# Design review: a minibinder against TRM112

The target was the multifunctional methyltransferase subunit TRM112.

Target sequence: MRIITHNMLQCHVKGCNVDNFPLQIQDAEVETIEADFSSGFIRRLIPKIHWPAFVHTALSIGIDILPETLPEEPNEELLHLIHKVALETRVKQGKMVCLGCKHEYVITNGIPNMLLQENEV

Starting binder sequence: QVLRYPYFLEKARFLVEIFKYPPNLPSFREIMREEFGVSNPKHVERIRRGAKKKFGFTEEDVQ

A model of the two together, with the target as the first chain:
Amino acid sequence: MRIITHNMLQCHVKGCNVDNFPLQIQDAEVETIEADFSSGFIRRLIPKIHWPAFVHTALSIGIDILPETLPEEPNEELLHLIHKVALETRVKQGKMVCLGCKHEYVITNGIPNMLLQENEV
Amino acid sequence: QVLRYPYFLEKARFLVEIFKYPPNLPSFREIMREEFGVSNPKHVERIRRGAKKKFGFTEEDVQ
């Protein structure tokens, strides 16, 4: 699971509407997989990032290189940092826990299971 | 396991908007499986058709 994907995921268990984002990553096996850098792509991605959740999640997996606030005009260095965290940083094994309802979304072989049981919908 | 269709419809919109511009677009089925664990062909097709209808995506956007 890419960290950018985590930034797009909220809990969707029936009746879960408080503290449903971001999901808390636990028991993470983190891997780095290289991807080609594109400044144009990263500039288009930035408006879609929930920045506070992105920084918070990066910190929770041991990444402290991101600014707390997103600058109005990100420099080339920041674009490379965003690329590295968003696209090249992956959770291979672990879980995402909703802080509101405690539901667990398991990550297996880099794939988050976002499907629910019948009683959870 | 059950697909909550409205949830995955909004995720599909987001992914099409992000991946629309890379030189090598992954298939819609590949993206849905790898990013959200949605591999059932009936679920993927339902999401694909719904995204075209609701957001005006072309066949190429969701191939």
């Amino acid at each position: 699971m890419r960290i950018i994907t985590h930034n797009m995921l909220q809990c969707h268990v029936k009746g879960c509407n408080v503290d449903n984002f971001p999901l808390q990553i636990q028991d993470a096996e983190v891997e780095t997989i290289e991807a080609d850098f594109s400044s144009g792509f990263i500039r288009r991605l930035i408006p879609k990032i929930h920045w506070p959740a992105f920084v918070h999640t990066a910190l929770s997996i041991g990444i402290d290189i991101l600014p707390e606030t997103l600058p109005e005009e990100p420099n080339e260095e920041l674009l490379h940092l965003i690329h590295k965290v968003a696209l090249e940083t992956r959770v291979k094994q672990g879980k995402m826990v909703c802080l509101g309802c405690k539901h667990e979304y398991v990550i297996t072989n880099g794939i988050p299971n976002m499907l629910l049981q019948e009683n959870e919908v | 396991q059950v697909l909550r269709y409205p949830y995955f419809l909004e995720k599909a919109r987001f992914l099409v908007e992000i991946f629309k511009y890379p030189p090598n677009l992954p298939s819609f089925r590949e993206i849905m499986r790898e990013e959200f664990g949605v591999s059932n062909p009936k679920h993927v097709e339902r999401i694909r058709r719904g995204a075209k209808k609701k957001f005006g995506f072309t066949e190429e956007d969701v191939q």

Every structure and outcome described here was predicted by computation, and none was measured.

## 1. F14->P and P22->S

Together, F14->P and P22->S seemed to leave predicted affinity higher than that of the starting design. In the binder's first helix, F14 had rested against target M8 and K48, whereas proline touched only M8. Loop residue S22 kept the contact with target F41. Binder K11, I18 and E35 gained packing against target Q10, M8 and T5, respectively, suggesting a closer overall fit. Both substitutions were carried forward, though neither could be credited alone.

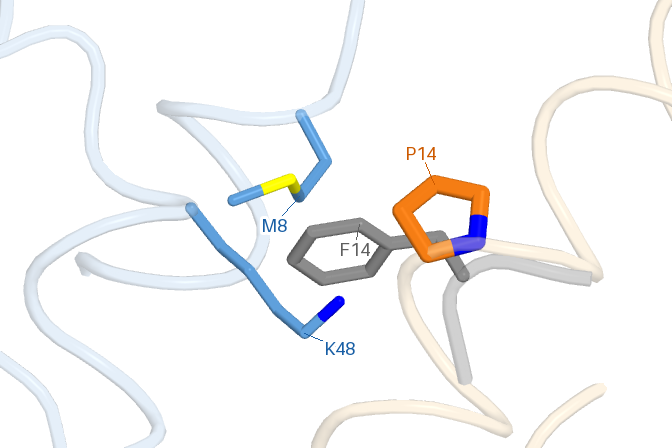
Binder F14->P near target M8 and K48, with the old side chain gray, the new one orange and target residues blue. Each close-up shows one of several predicted models, with close polar atoms joined by dashes; the discussion ignores those that don't recur across predictions.

## 2. N24->R and V38->W

With the loop substitutions N24->R and V38->W, the complex was predicted to form less readily. Arginine lost a faint contact with target D36, while tryptophan, like valine, only grazed target L115. Binder E34 gained a salt bridge to target R2, but binder F36 and G37 lost backbone hydrogen bonds to target M114 and P112, which may have mattered more. Neither substitution was kept.

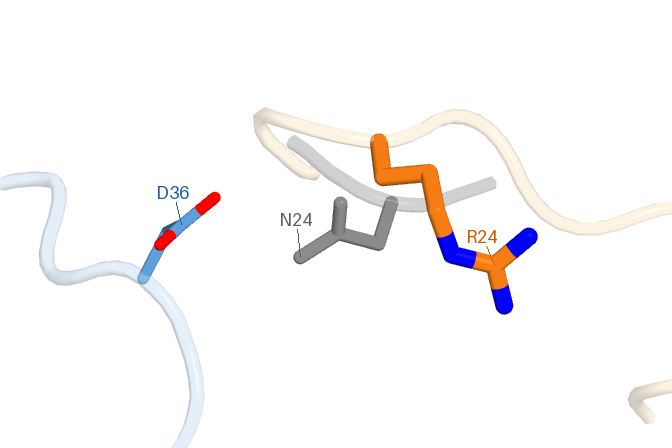
Binder N24->R near target D36.

## 3. I18->V and N24->T

The mutant carrying I18->V and N24->T was modelled to bind about as strongly as the best design so far. In the first helix, valine retained contact with target M8, F41 and L45 but no longer reached K48. Threonine gave up the light touch on target D36. Covering the hydrophobic patch was apparently enough, though the mutant was not adopted.

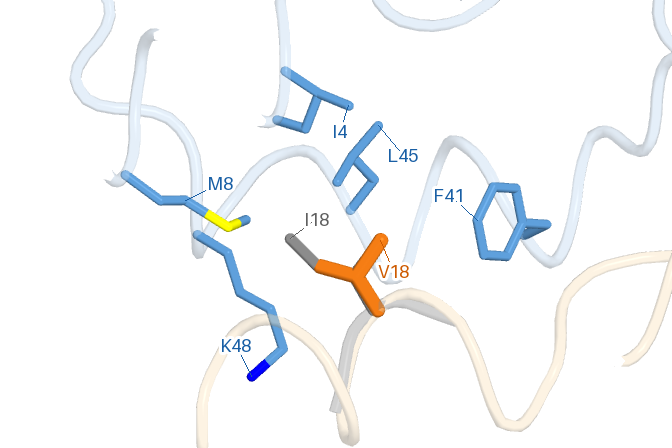
Binder I18->V with target I4, M8, F41, L45 and K48.

## 4. E34->D

Predicted affinity for the E34->D mutant stayed about the same. From the binder's second helix, either acid only skimmed target G110, I111 and P112, so shortening the side chain probably had little to disturb. E34 was retained.

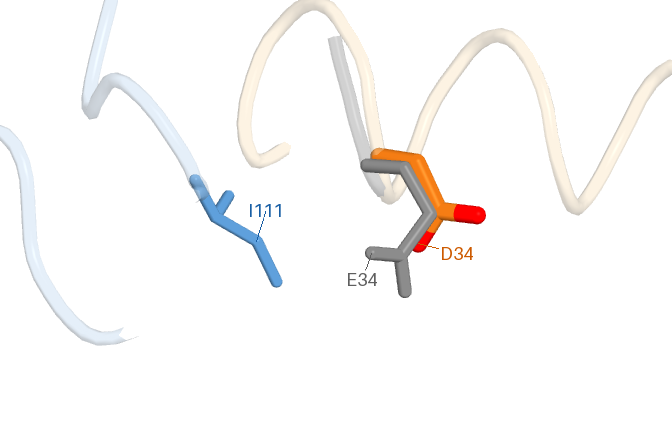
Binder E34->D beside target I111.

## 5. F8->I and H43->N

The pair F8->I and H43->N appeared to lower predicted affinity. The ring of F8, in the first helix, had lain against target H12, M114 and L115, and isoleucine held none of these contacts. Binder Q1 and K11 also lost hydrogen bonds to the target. Position 43, in the third helix, had no lasting target contact in either form, making the missing ring the likelier cause. The pair was dropped.

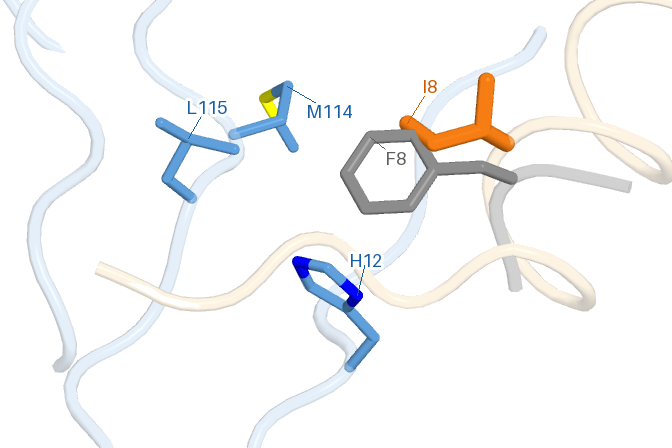
Binder F8->I with target H12, M114 and L115.

## 6. R4->N

After R4->N, the complex was expected to form more readily. In the binder's opening loop, arginine had hydrogen-bonded to the backbone of target H12. Asparagine bonded to that histidine's side chain instead, while preserving the packing on target H12 and V121. A short amide seemed better matched to this spot, and N4 was carried forward.

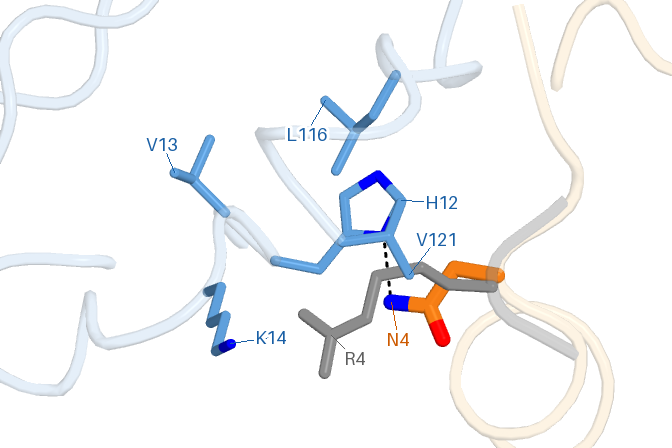
Binder R4->N with target H12, V13, K14, L116 and V121.

## 7. Y7->L and R33->E

The mutant with Y7->L and R33->E was predicted to bind far less strongly than the best design so far. Its placement on the target was too uncertain for new contacts to be read. Y7, in the first helix, had packed against target Q10 and H12 and hydrogen-bonded to the Q10 backbone, whereas R33, in the second, had merely brushed target I111. Losing the tyrosine's ring and hydroxyl was thus the more plausible explanation. Both substitutions were discarded.

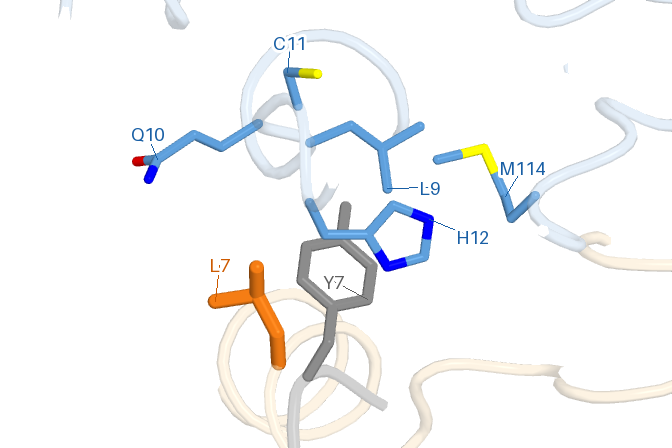
Binder Y7->L with target L9, Q10, C11, H12 and M114.

## 8. F36->L

Predicted affinity for the F36->L mutant rose sharply. In the second helix, F36 had pressed on target L9 and shared a backbone hydrogen bond with target M114. Leucine only lightly touched target L9, P112 and M114, and binder G37 lost its bond to P112, so local contacts did not explain the gain. The smaller side chain may have let the first helix settle, since binder K11 now packed against target M8 and L9, and binder L15 against target T5. L36 was kept.

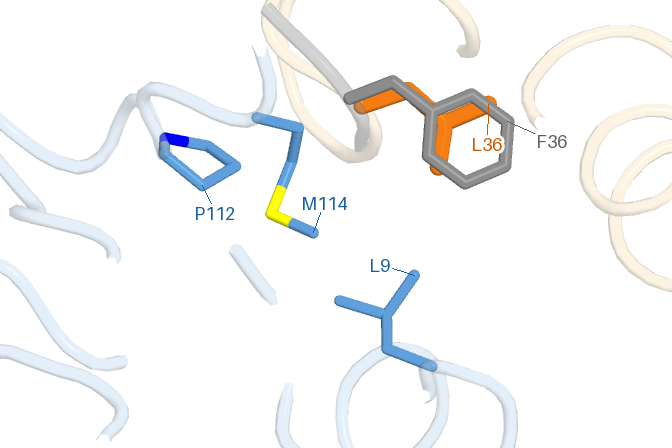
Binder F36->L with target L9, P112 and M114.

## 9. Y21->E and N24->Q

Combining Y21->E and N24->Q seemed to raise predicted affinity. At the end of the first helix, tyrosine had leaned on target F41 and R44. Glutamate kept the F41 contact and paired its negative charge with R44. Loop residue 24, previously bonded to target D36, now bonded to its backbone and reached target A35. Binder E34 also gained a salt bridge to target R90. Either substitution could have contributed, and both were carried forward.

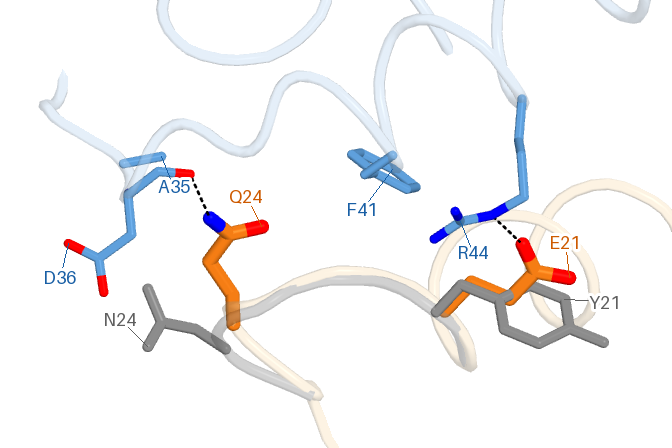
Binder Y21->E and N24->Q with target A35, D36, F41 and R44.

## 10. N4->L and E17->F

With N4->L and E17->F, the complex was predicted to form far less readily. Leucine, similar to asparagine in size but nonpolar, lost the hydrogen bond to target H12 and the packing on target V121. In the first helix, E17 had grazed target K48, while phenylalanine found no stable partner. Polar groups had apparently been removed without any compensating packing, and the mutant was set aside.

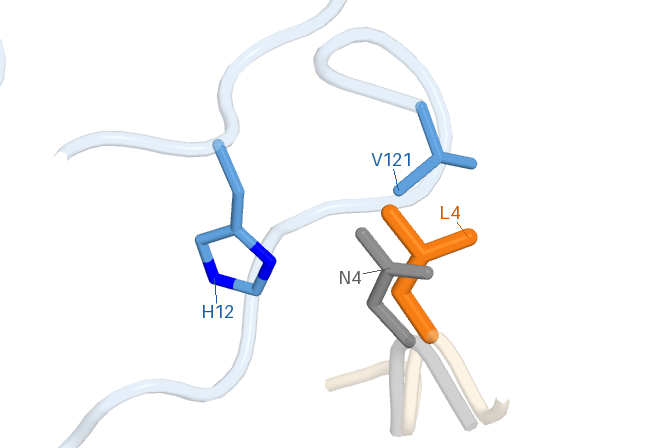
Binder N4->L near target H12 and V121.

## 11. L3->F and I18->K

Modelled binding of the L3->F and I18->K mutant was much weaker than that of the best design so far. Phenylalanine loosened the opening loop's hold on target L115. Lysine retained contact with target M8 and L45 and reached I4 and K48, but lost F41. Placing a positive charge on this hydrophobic patch, beside a target lysine, was probably costly. Neither substitution was retained.

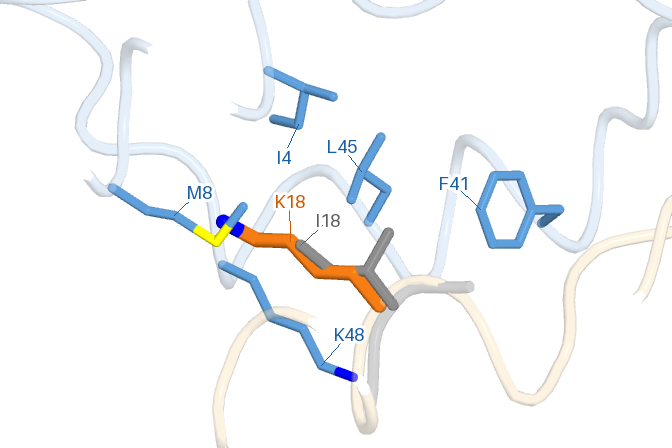
Binder I18->K with target I4, M8, F41, L45 and K48.

## 12. S22->P and Q24->G

Predicted affinity for the mutant with S22->P and Q24->G went down. The restored proline touched target F41 more lightly than serine had, and glycine lost the contacts with target A35 and D36. Between them, binder P23 came away from target S38, suggesting that the whole loop had loosened. S22 and Q24 stayed in the design.

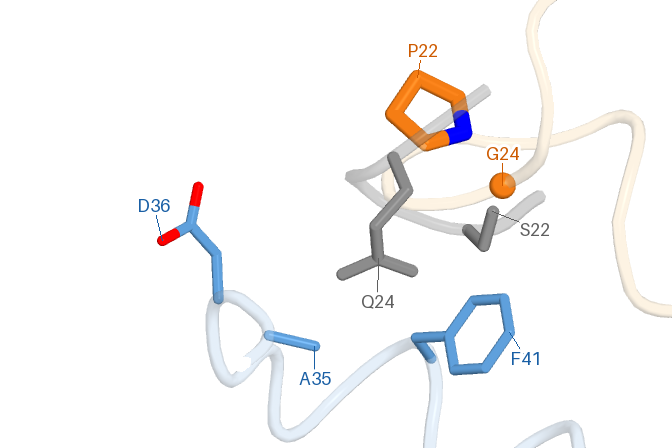
Binder Q24->G and S22->P with target A35, D36 and F41.

## 13. E17->Y and F19->W

In the first helix, E17->Y and F19->W appeared to leave predicted affinity much lower. Tyrosine lay more firmly against target K48 than glutamate had, and tryptophan added target L87 to an existing contact with target R2. However, binder L3, K11 and L15 lost their packing on target L115, L9 and T5, respectively. The larger rings may have displaced the binder, and both were rejected.

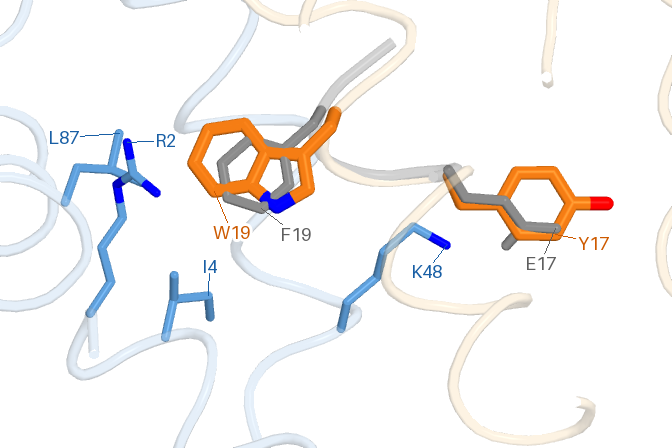
Binder F19->W and E17->Y with target R2, I4, K48 and L87.

## 14. I18->K and E21->W

After I18->K and E21->W, the complex was expected to form much less readily. Lysine again gained target I4 and lost F41. Tryptophan lay against target F41 and R44 but could not replace the salt bridge. Both mutants containing K18 fared badly, which argued against a positive charge there, although neither isolated it. The best design so far was unchanged.

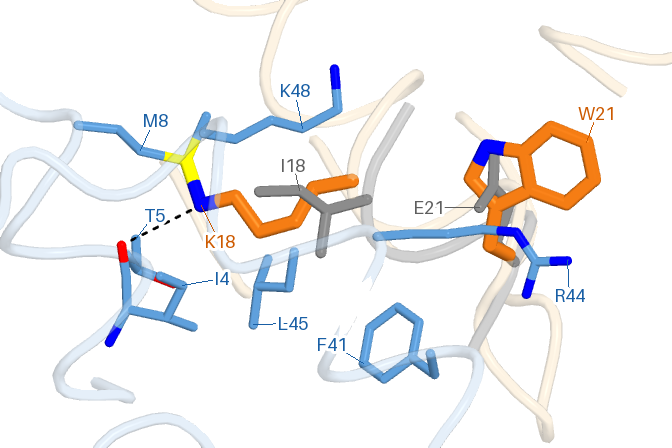
Binder I18->K and E21->W with target I4, T5, M8, F41, R44, L45 and K48.

## 15. N4->Q

The N4->Q mutant was computed to bind less strongly than the best design so far. Longer by one methylene, glutamine still lay against target H12 and V121, but its hydrogen bond moved from H12 to the backbone of target L116, against which binder Q1 no longer packed. The amide's reach therefore seemed to matter, and N4 remained.

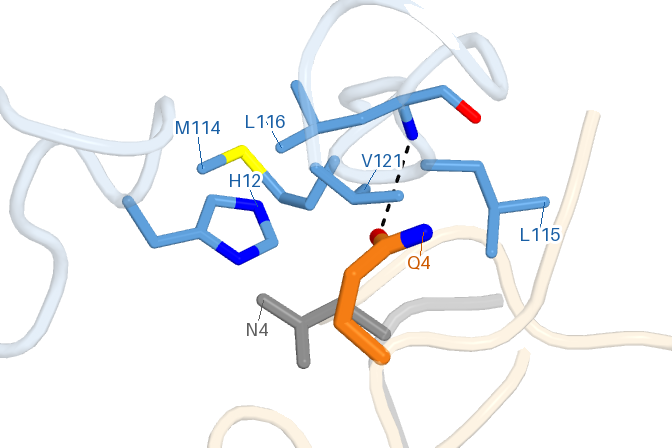
Binder N4->Q with target H12, M114, L115, L116 and V121.

## 16. Y5->L and P14->E

Predicted affinity fell with Y5->L and P14->E, both in the first helix. Position 5 had no persistent target contact before or after. Glutamate only skimmed target M8, where proline had packed, and binder K11 lost packing on target M8 and Q10. A charged side chain probably suited the methionine less well than a compact nonpolar one. The pair was not kept.

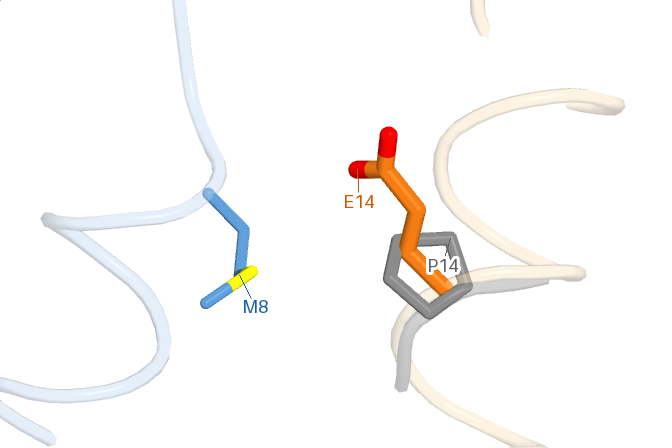
Binder P14->E beside target M8.

## The final design and what the target wants

The best design overall was mutant 9, which carried R4->N, F14->P, Y21->E, P22->S, N24->Q and F36->L. It was predicted to bind far better than the starting design, with a confidently modelled interface.

Final binder sequence: QVLNYPYFLEKARPLVEIFKESPQLPSFREIMREELGVSNPKHVERIRRGAKKKFGFTEEDVQ

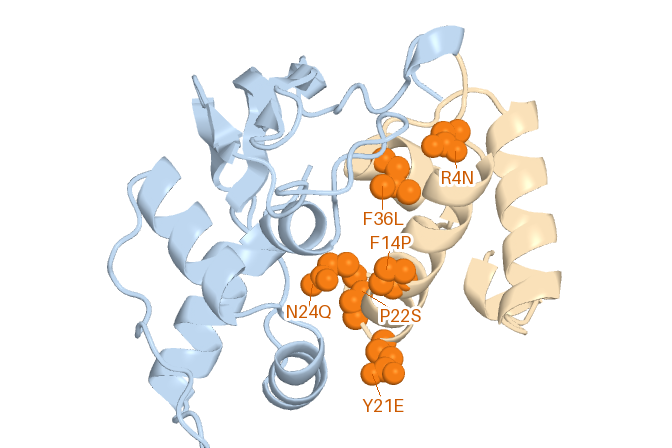
The final complex, with the target pale blue, the binder pale orange and side chains that differ from the start as orange spheres.

Near the binder's N-terminus, the predictions favored asparagine at position 4, bonded to target H12, over arginine or glutamine. Paired substitutions pointed to tyrosine at 7 against target Q10 and H12, and phenylalanine at 8 against target M114 and L115. They also suggested a compact residue at 14 beside target M8, isoleucine or valine at 18 on the hydrophobic patch, glutamate at 21 opposite target R44, and serine at 22 with glutamine at 24 in the following loop. At 36, leucine in place of phenylalanine gave the largest predicted gain from a single substitution. Binder Q1, V2, K11 and E35 supplied hydrogen bonds but were never varied.

The predictions disfavored mutants that put lysine at 18, removed the ring at 7 or 8, or added bulk at 17 and 19 together. On this target, extra local packing did not help when established contacts elsewhere were lost with it.